The binder covers a mostly helical patch of GrdX, a protein from Vagococcus. Leucine, isoleucine and valine side chains give this surface a hydrophobic character, alongside glutamates, a lysine, an arginine and a serine. All structures and effects described here are model predictions, plausible but untested by experiment.

Target sequence: MVILTNNPKIANLKTSEKIDYQEVDYQTILVIAKRYVVEGKQTLLIHPLSGSIKPNETIYKTIILTDSEKEEIDLESLILIESAEAVVEKFLNNQPVPNWNEKILTDFAWVDYYIMMSTFERIGLKVS

Starting sequence of the 94-residue minibinder: SAEKILAELLEALSEILKAEGIDPKKVEKQVKQLSKYLRKKLGKGSSDFKDVKKAIKSSEALRYAVKQIIDLLEKKGSNNPKYQQVIETLRKLL

Here is the predicted structure of the unmutated complex.
């Protein structure tokens, strides 16, 4: 599996799976995930908005993709990621992310971490 | 009209996928998913070919879907006048 994330708490996990840590915003994580789907012909393993806090509150997003490519682009994954981009844009246009202090950003990173730990267990991804 | 173009696109996709031997329930799911997504991109008030073209050009998913439909139509019915008319319309949307 490939774990694409902007959350440093996820980036520090010990796992045999590939972690792609990117110091970018929520929207840019979705753009990068779309490149995995289009250019890498990889498939989303979870819904791109699954387990998220509202995208105009948190800045953190983790995406999980297959590490094997298909012969053709997975149209379902591409539609899901483009739909997620549109949803996130709509939330941010309605109400931008507040200017959170470091304590609140750290709290959001930990909330995302524990949500993702539950997701990893559900999909059978082993982490330590 | 935009609605007529959409109906023709989705019918062509459904017919081709069934002709490929794909499970009819899976064909229905894929057509429904594409239909919902295209209608969302069109929005309310969209009414003509130019609106459909703009929606398709703004989306890698829709451009890819249209290209795949064209490829399948060309493989299955390169000399079929019905498919050639649909192919011509689809190429203008890209």
């Amino acid at each position: 599996m490939v774990i694409l994330t902007n959350n440093p708490k996820i980036a520090n996990l010990k796992t045999s799976e590939k972690i792609d840590y990117q110091e970018v915003d929520y929207q840019t994580i979705l753009v990068i995930a779309k490149r995995y789907v289009v250019e890498g012909k990889q498939t989303l393993l979870i819904h791109p908005l699954s387990g998220s806090i509202k995208p105009n509150e948190t800045i953190y997003k983790t995406i999980i993709l297959t590490d094997s490519e298909k012969e053709e682009i997975d149209l379902e994954s591409l539609i899901l990621i483009e739909s997620a981009e549109a949803v996130v844009e709509k939330f941010l246009n309605n109400q931008p992310v507040p200017n959170w202090n470091e304590k609140i950003l750290t709290d959001f990173a930990w909330v995302d971490y524990y949500i993702m730990m539950s997701t990893f267990e559900r999909i059978g991804l082993k982490v330590s | 009209s935009a609605e007529k173009i959409l109906a023709e696109l989705l019918e062509a996709l459904s017919e081709i996928l069934k002709a490929e031997g794909i499970d009819p329930k899976k064909v229905e799911k894929q057509v429904k998913q594409l239909s919902k997504y295209l209608r969302k991109k069109l929005g309310k008030g969209s009414s003509d070919f130019k609106d459909v073209k703009k929606a398709i050009k703004s989306s890698e998913a829709l451009r890819y879907a249209v290209k795949q439909i064209i490829d399948l139509l060309e493989k299955k019915g390169s000399n079929n006048p019905k498919y050639q008319q649909v192919i011509e319309t689809l190429r203008k949307l890209l």

The binder initially meets GrdX through helices 2 and 4. On helix 2, Q33 lies against target E76, while Y37 rests on target I79 and hydrogen-bonds to target E82. That glutamate also accepts hydrogen bonds from binder loop residue S59 and the backbone of E60 and A61, which begin helix 4. Along this helix, E60 forms salt bridges with target K34 and R35, A61 touches target L78 and I79, Y64 meets target I73, and A65 meets target L75.

Each variant is built on the best design so far, the incumbent, and compared with it. Mutations always refer to the binder.

## Variant 1: A65G/N80H

A65G/N80H seems to help predicted binding. Glycine removes the helix 4 methyl group that touched target L75, while loop position 80 has no lasting target contact before or after. The contacts do not explain the gain, and neither mutation can be credited alone. Both are carried forward.

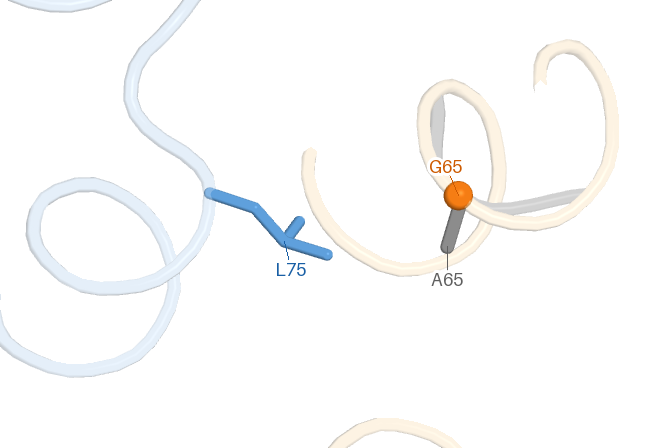
A65G beside target L75, with the old side chain in gray, the new residue in orange and target residues in blue. Dashes in these pictures mark polar contacts in a single prediction; the text follows the consensus of the predictions, so the two can differ.

## Variant 2: Y37R/A61M

For Y37R/A61M, modelled affinity is far lower than the incumbent's. No reliable bound arrangement emerges, so we can reason only from the old contacts. Arginine replaces the ring that lay on target I79 and bonded to E82, and methionine needs more room than alanine against target L78 and I79. Either could be responsible, and neither is kept.

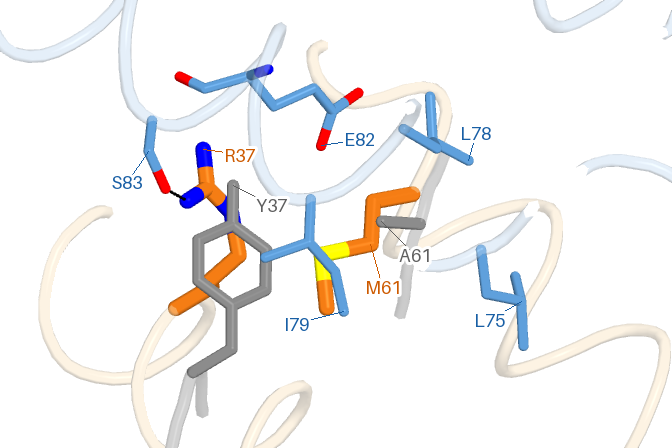
Y37R/A61M with target L75, L78, I79, E82 and S83.

## Variant 3: S14K/Y64L

The S14K/Y64L variant shows better predicted binding. On helix 4, leucine gives up tyrosine's hydrogen bond to the target I73 backbone but nestles against both target V38 and I73. Binder Q68 now bonds to that backbone instead of target E72, and binder Q30 picks up E72.

Position 14, on helix 1, makes no steady contact, so a better hydrophobic fit at 64 is the likelier cause, though it is not isolated. This variant becomes the incumbent.

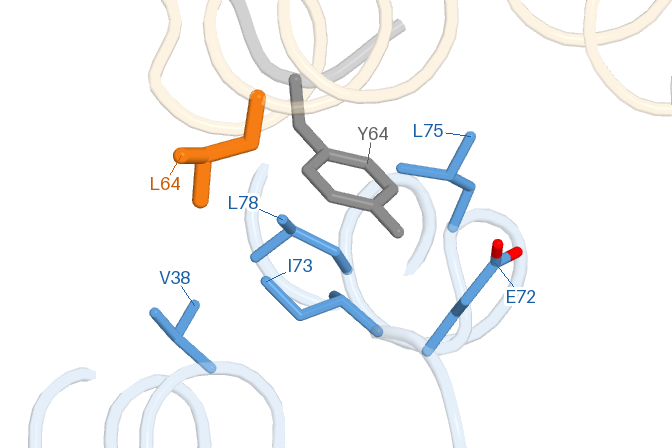
Y64L with target V38, E72, I73, L75 and L78.

## Variant 4: S1G/Q33L

The affinity prediction for S1G/Q33L comes back flat. Position 1 stays off the target, and on helix 2 leucine only grazes target E76 and I79, as glutamine did. Binder E60 gains a contact with target V38, without evident benefit. Position 33 may be too peripheral to matter much, and the incumbent stays.

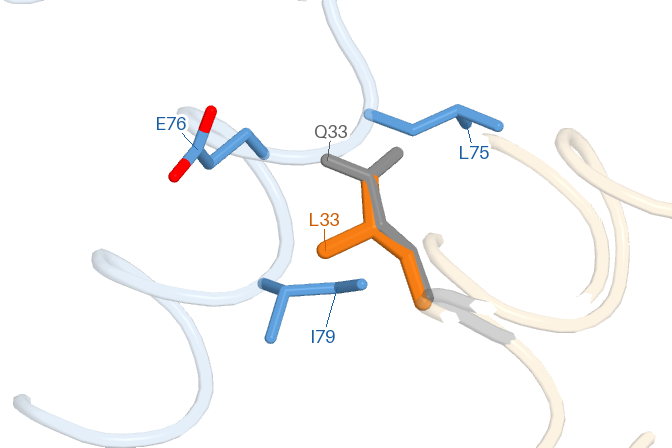
Q33L with target L75, E76 and I79.

## Variant 5: S59P/L64R

S59P/L64R seems to hurt predicted binding badly and is dropped. The binder can no longer be placed with confidence. Proline lacks the hydroxyl that S59 offered target E82, and arginine brings a charge to the site between hydrophobic target V38 and I73. Both are plausible causes.

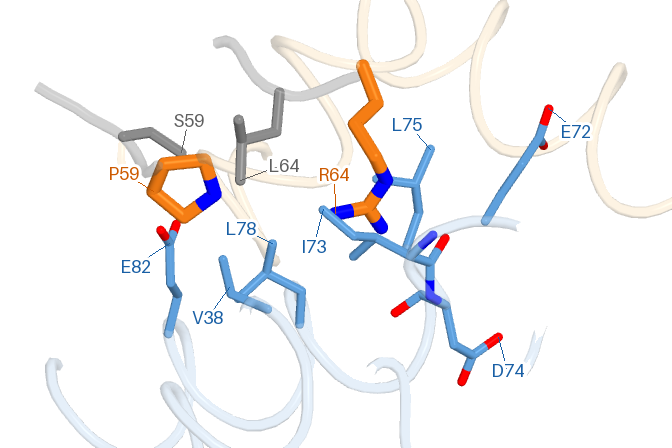
S59P/L64R laid onto the earlier design's pose, with target residues including V38, I73 and E82.

## Variant 6: Y37Q/Q68G

Against the incumbent, Y37Q/Q68G has much lower computed affinity. Glutamine at 37 still touches target I79, but hydrogen-bonds to target S83 instead of E82. Glycine at 68, on helix 4, loses the bond to the target I73 backbone, and binder Q30 lets go of target E72. The lost polar contacts probably contribute, and glycine may also loosen the helix. The incumbent stands.

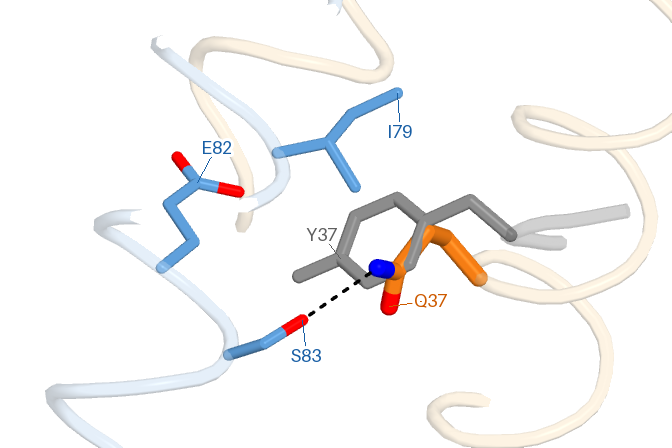
Y37Q with target I79, E82 and S83.

## Variant 7: K26R/A61K

The K26R/A61K variant shows far poorer predicted binding and is set aside. Its placement on GrdX is uncertain. Arginine could in principle preserve the salt bridge from helix 2 residue K26 to target E72, so suspicion falls on A61K. Alanine sits against target L78, I79 and E82, where a long, charged side chain probably cannot fit.

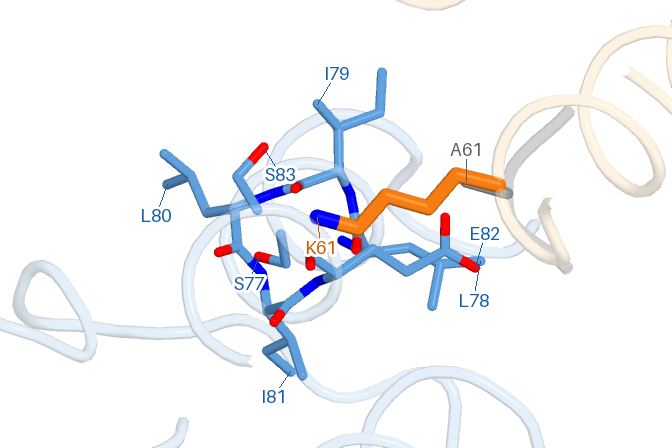
A61K laid onto the earlier design's pose, with target residues including L78, I79 and E82.

## Variant 8: S59D/E60P

With S59D/E60P, expected affinity is sharply down. No dependable complex results, but the old contacts suggest why. Aspartate puts a negative charge where serine bonded to target E82. Proline has neither the backbone NH that E60 donated to E82 nor the charge that paired with target R35. Neither mutation is kept.

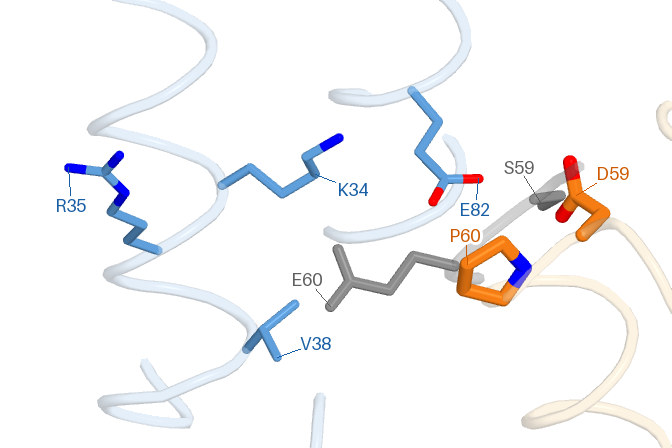
S59D/E60P with target K34, R35, V38 and E82.

## Variant 9: Q30N/Q33K/S35A/Y37H

Q30N/Q33K/S35A/Y37H seems neutral for predicted binding. Among these helix 2 residues, the shorter N30 loses target E72 and L75, K33 gains a salt bridge to target E76, and position 35 remains out of contact. Target L75 also trades binder L34 for binder Q68.

Histidine at 37 behaves much like tyrosine, lying on target I79 and bonding to E82, as a ring with a hydrogen-bond donor can. Gains and losses may cancel, and the incumbent is retained.

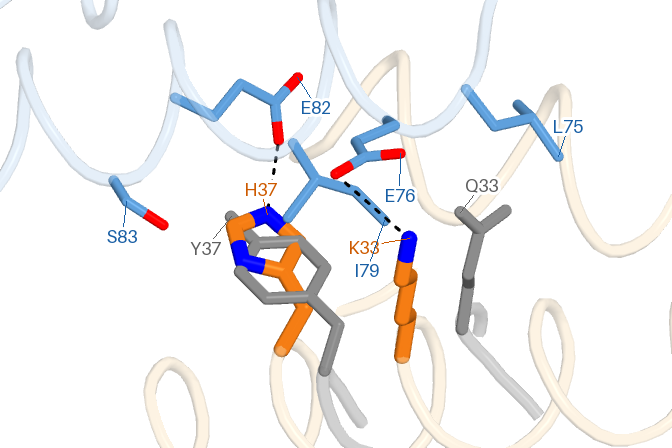
Q33K/Y37H with target L75, E76, I79, E82 and S83.

## Variant 10: Q30N/S59N

For Q30N/S59N, modelled affinity falls far below that of the incumbent, which stays. No trustworthy pose is found. Q30 had contacted target E72 and L75, but Q30N was tolerated in variant 9, albeit with possible compensation. That points tentatively to S59N: asparagine can donate a hydrogen bond, but perhaps not with the geometry target E82 requires.

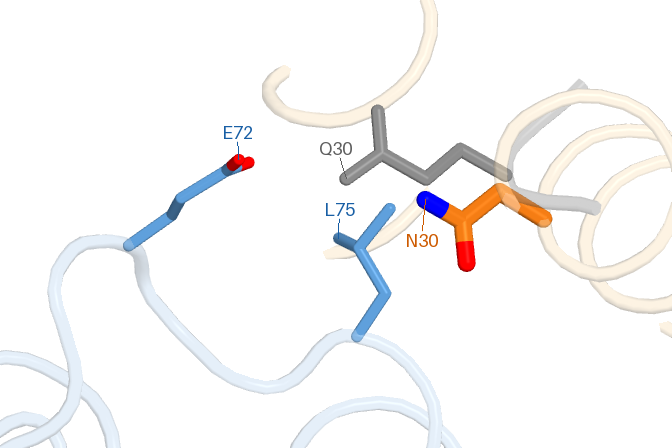
Q30N with target E72 and L75.

## Variant 11: S59H/G65L

The S59H/G65L variant shows much poorer computed binding and is discarded. Its bound position is unresolved. Histidine puts a ring in place of the small serine bonded to target E82, and leucine adds bulk where glycine just brushed target L75. Crowding at either site could keep the surfaces apart.

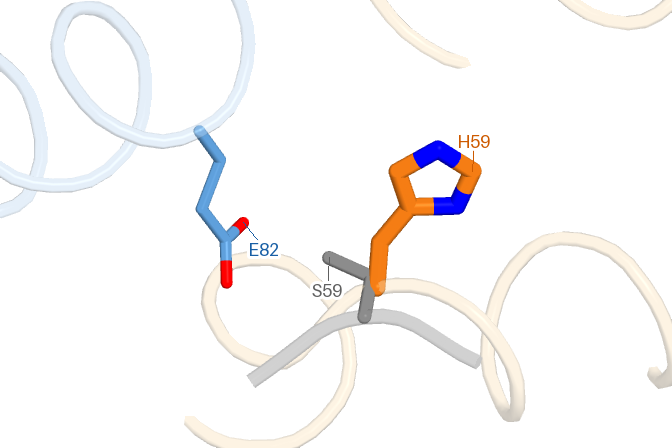
S59H with target E82.

## Variant 12: L64V/G65K

The affinity prediction for L64V/G65K is steeply down, so the incumbent remains. The shorter valine keeps target I73 but no longer reaches V38, which binder E60 now touches. Lysine at 65 lies against target L75, while binder Q30 and L34 both lose L75, and Q30 also loses target E72. Notice that a new contact need not be a gain: lysine may be displacing helix 2 from its partners.

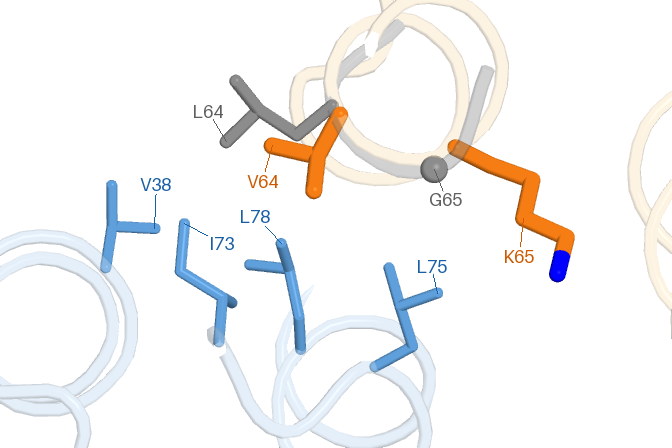
L64V/G65K with target V38, I73, L75 and L78.

## Variant 13: Q30R/Q33R/S59N/L64Y

Q30R/Q33R/S59N/L64Y seems to hurt predicted binding severely and is not kept. R30 and R33 form salt bridges with target E72 and E76 and lean on target L75 and I79, respectively. However, N59 scarcely reaches target E82, losing serine's hydrogen bond, and Y64 touches target I73 and L78 but not V38.

The salt bridges apparently cannot offset these losses. That reading agrees with variants 3 and 10, although no single mutation is isolated.

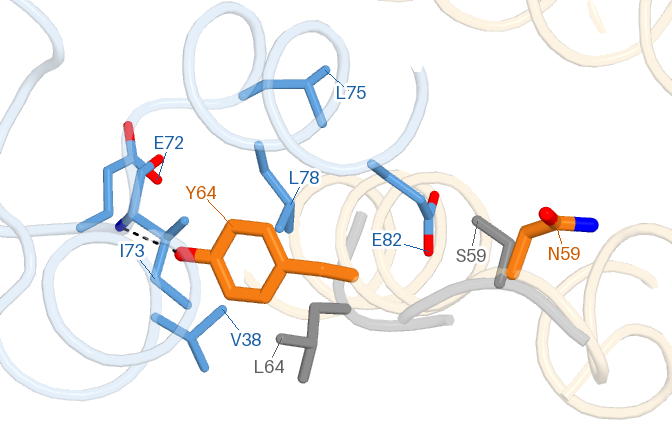
S59N/L64Y with target residues including V38, I73, L78 and E82.

## Variant 14: Q30S/S59A/E60R/A61F

Relative to the incumbent, Q30S/S59A/E60R/A61F has far lower expected affinity and is dropped. There is no convincing complex to inspect, and every mutation is suspect. S30 may be too short to reach target E72, A59 lacks a hydroxyl for target E82, R60 brings a like charge toward target R35, and F61 probably crowds target L78 and I79.

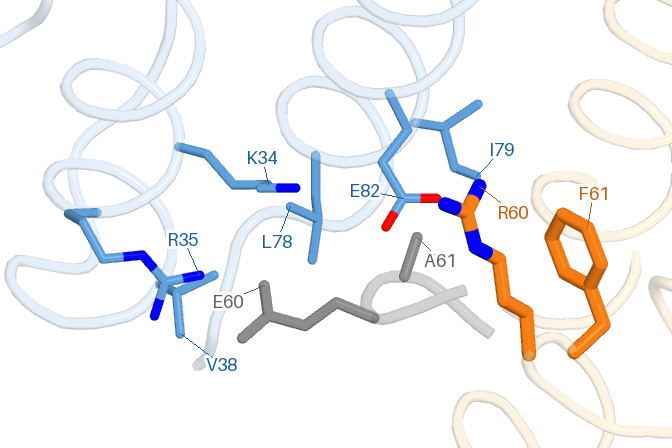
E60R/A61F laid onto the earlier design's pose, with target residues including R35, L78, I79 and E82.

## Variant 15: I22V/Q33L/L34I/L72M

The I22V/Q33L/L34I/L72M variant shows better predicted binding and becomes the incumbent. On helix 2, I34 keeps leucine's contact with target L75, L33 skims target L75, E76 and I79, and Q30 loses its contact with L75. Binder positions 22, in a loop, and 72, on helix 4, stay off the target.

These small shifts do not clearly explain the gain, and Q33L brought no evident benefit in variant 4. The conservative hydrophobic swaps may adjust the binder's own packing.

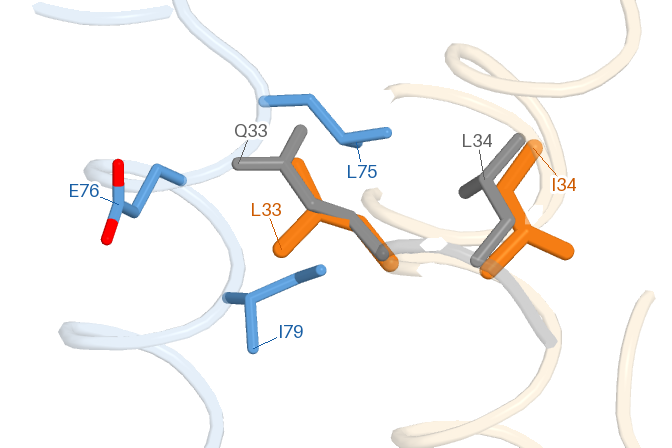
Q33L/L34I with target L75, E76 and I79.

## Variant 16: K40P/A61K

With K40P/A61K, computed affinity is far down, and the incumbent holds. The binder finds no well-defined placement. K40 only brushed target S83, but proline is liable to distort helix 2. Lysine at 61 again probably crowds target L78, I79 and E82, though here too it is not tested alone.

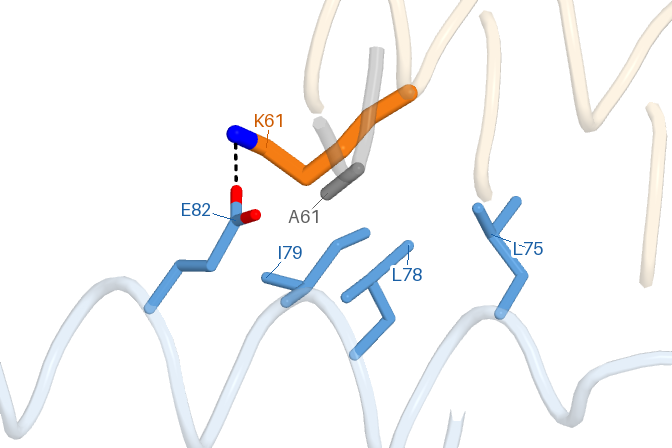
A61K with target L75, L78, I79 and E82.

## What GrdX wants from a binder

The best design is variant 15, which carries S14K/I22V/Q33L/L34I/Y64L/A65G/L72M/N80H and is predicted to bind far better than the start, with a confidently modelled interface.

Final sequence: SAEKILAELLEALKEILKAEGVDPKKVEKQVKLISKYLRKKLGKGSSDFKDVKKAIKSSEALRLGVKQIIDMLEKKGSNHPKYQQVIETLRKLL

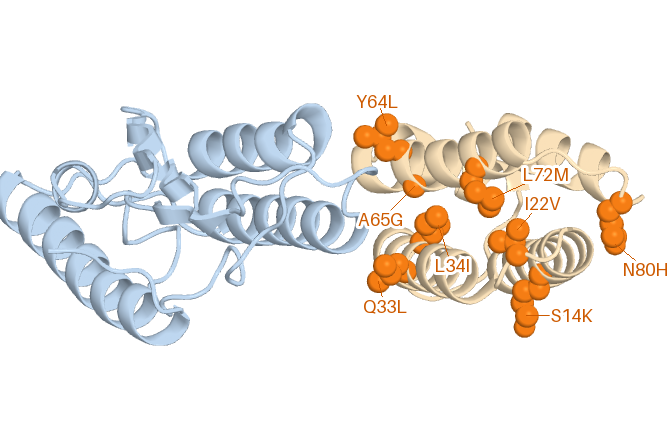
The whole final complex, with the target in pale blue, the binder in pale orange and side chains that differ from the start as orange spheres.

The predictions favor a binder that surrounds target E82 with hydrogen-bond donors: serine at 59, the backbone at 60 and 61, and a polar ring at 37, where tyrosine is retained and histidine appears tolerated. They favor a small alanine at 61, against target L78 and I79, and glutamate at 60, paired with target R35.

On the hydrophobic surface, fit seems to matter more than bulk. The favored design has leucine at 64 spanning target V38 and I73, an aliphatic residue at 34 on target L75, and glycine at 65 leaving room nearby. Binder Q68 and K26 hold the target loop through the I73 backbone and E72, while position 33 looks permissive.

The predictions argue against replacing S59, putting large side chains at 61 or 65, placing a charge at 64, introducing proline at the interface, or trading close contacts for extra salt bridges. Because mutations always came in combination, each of these preferences remains an inference.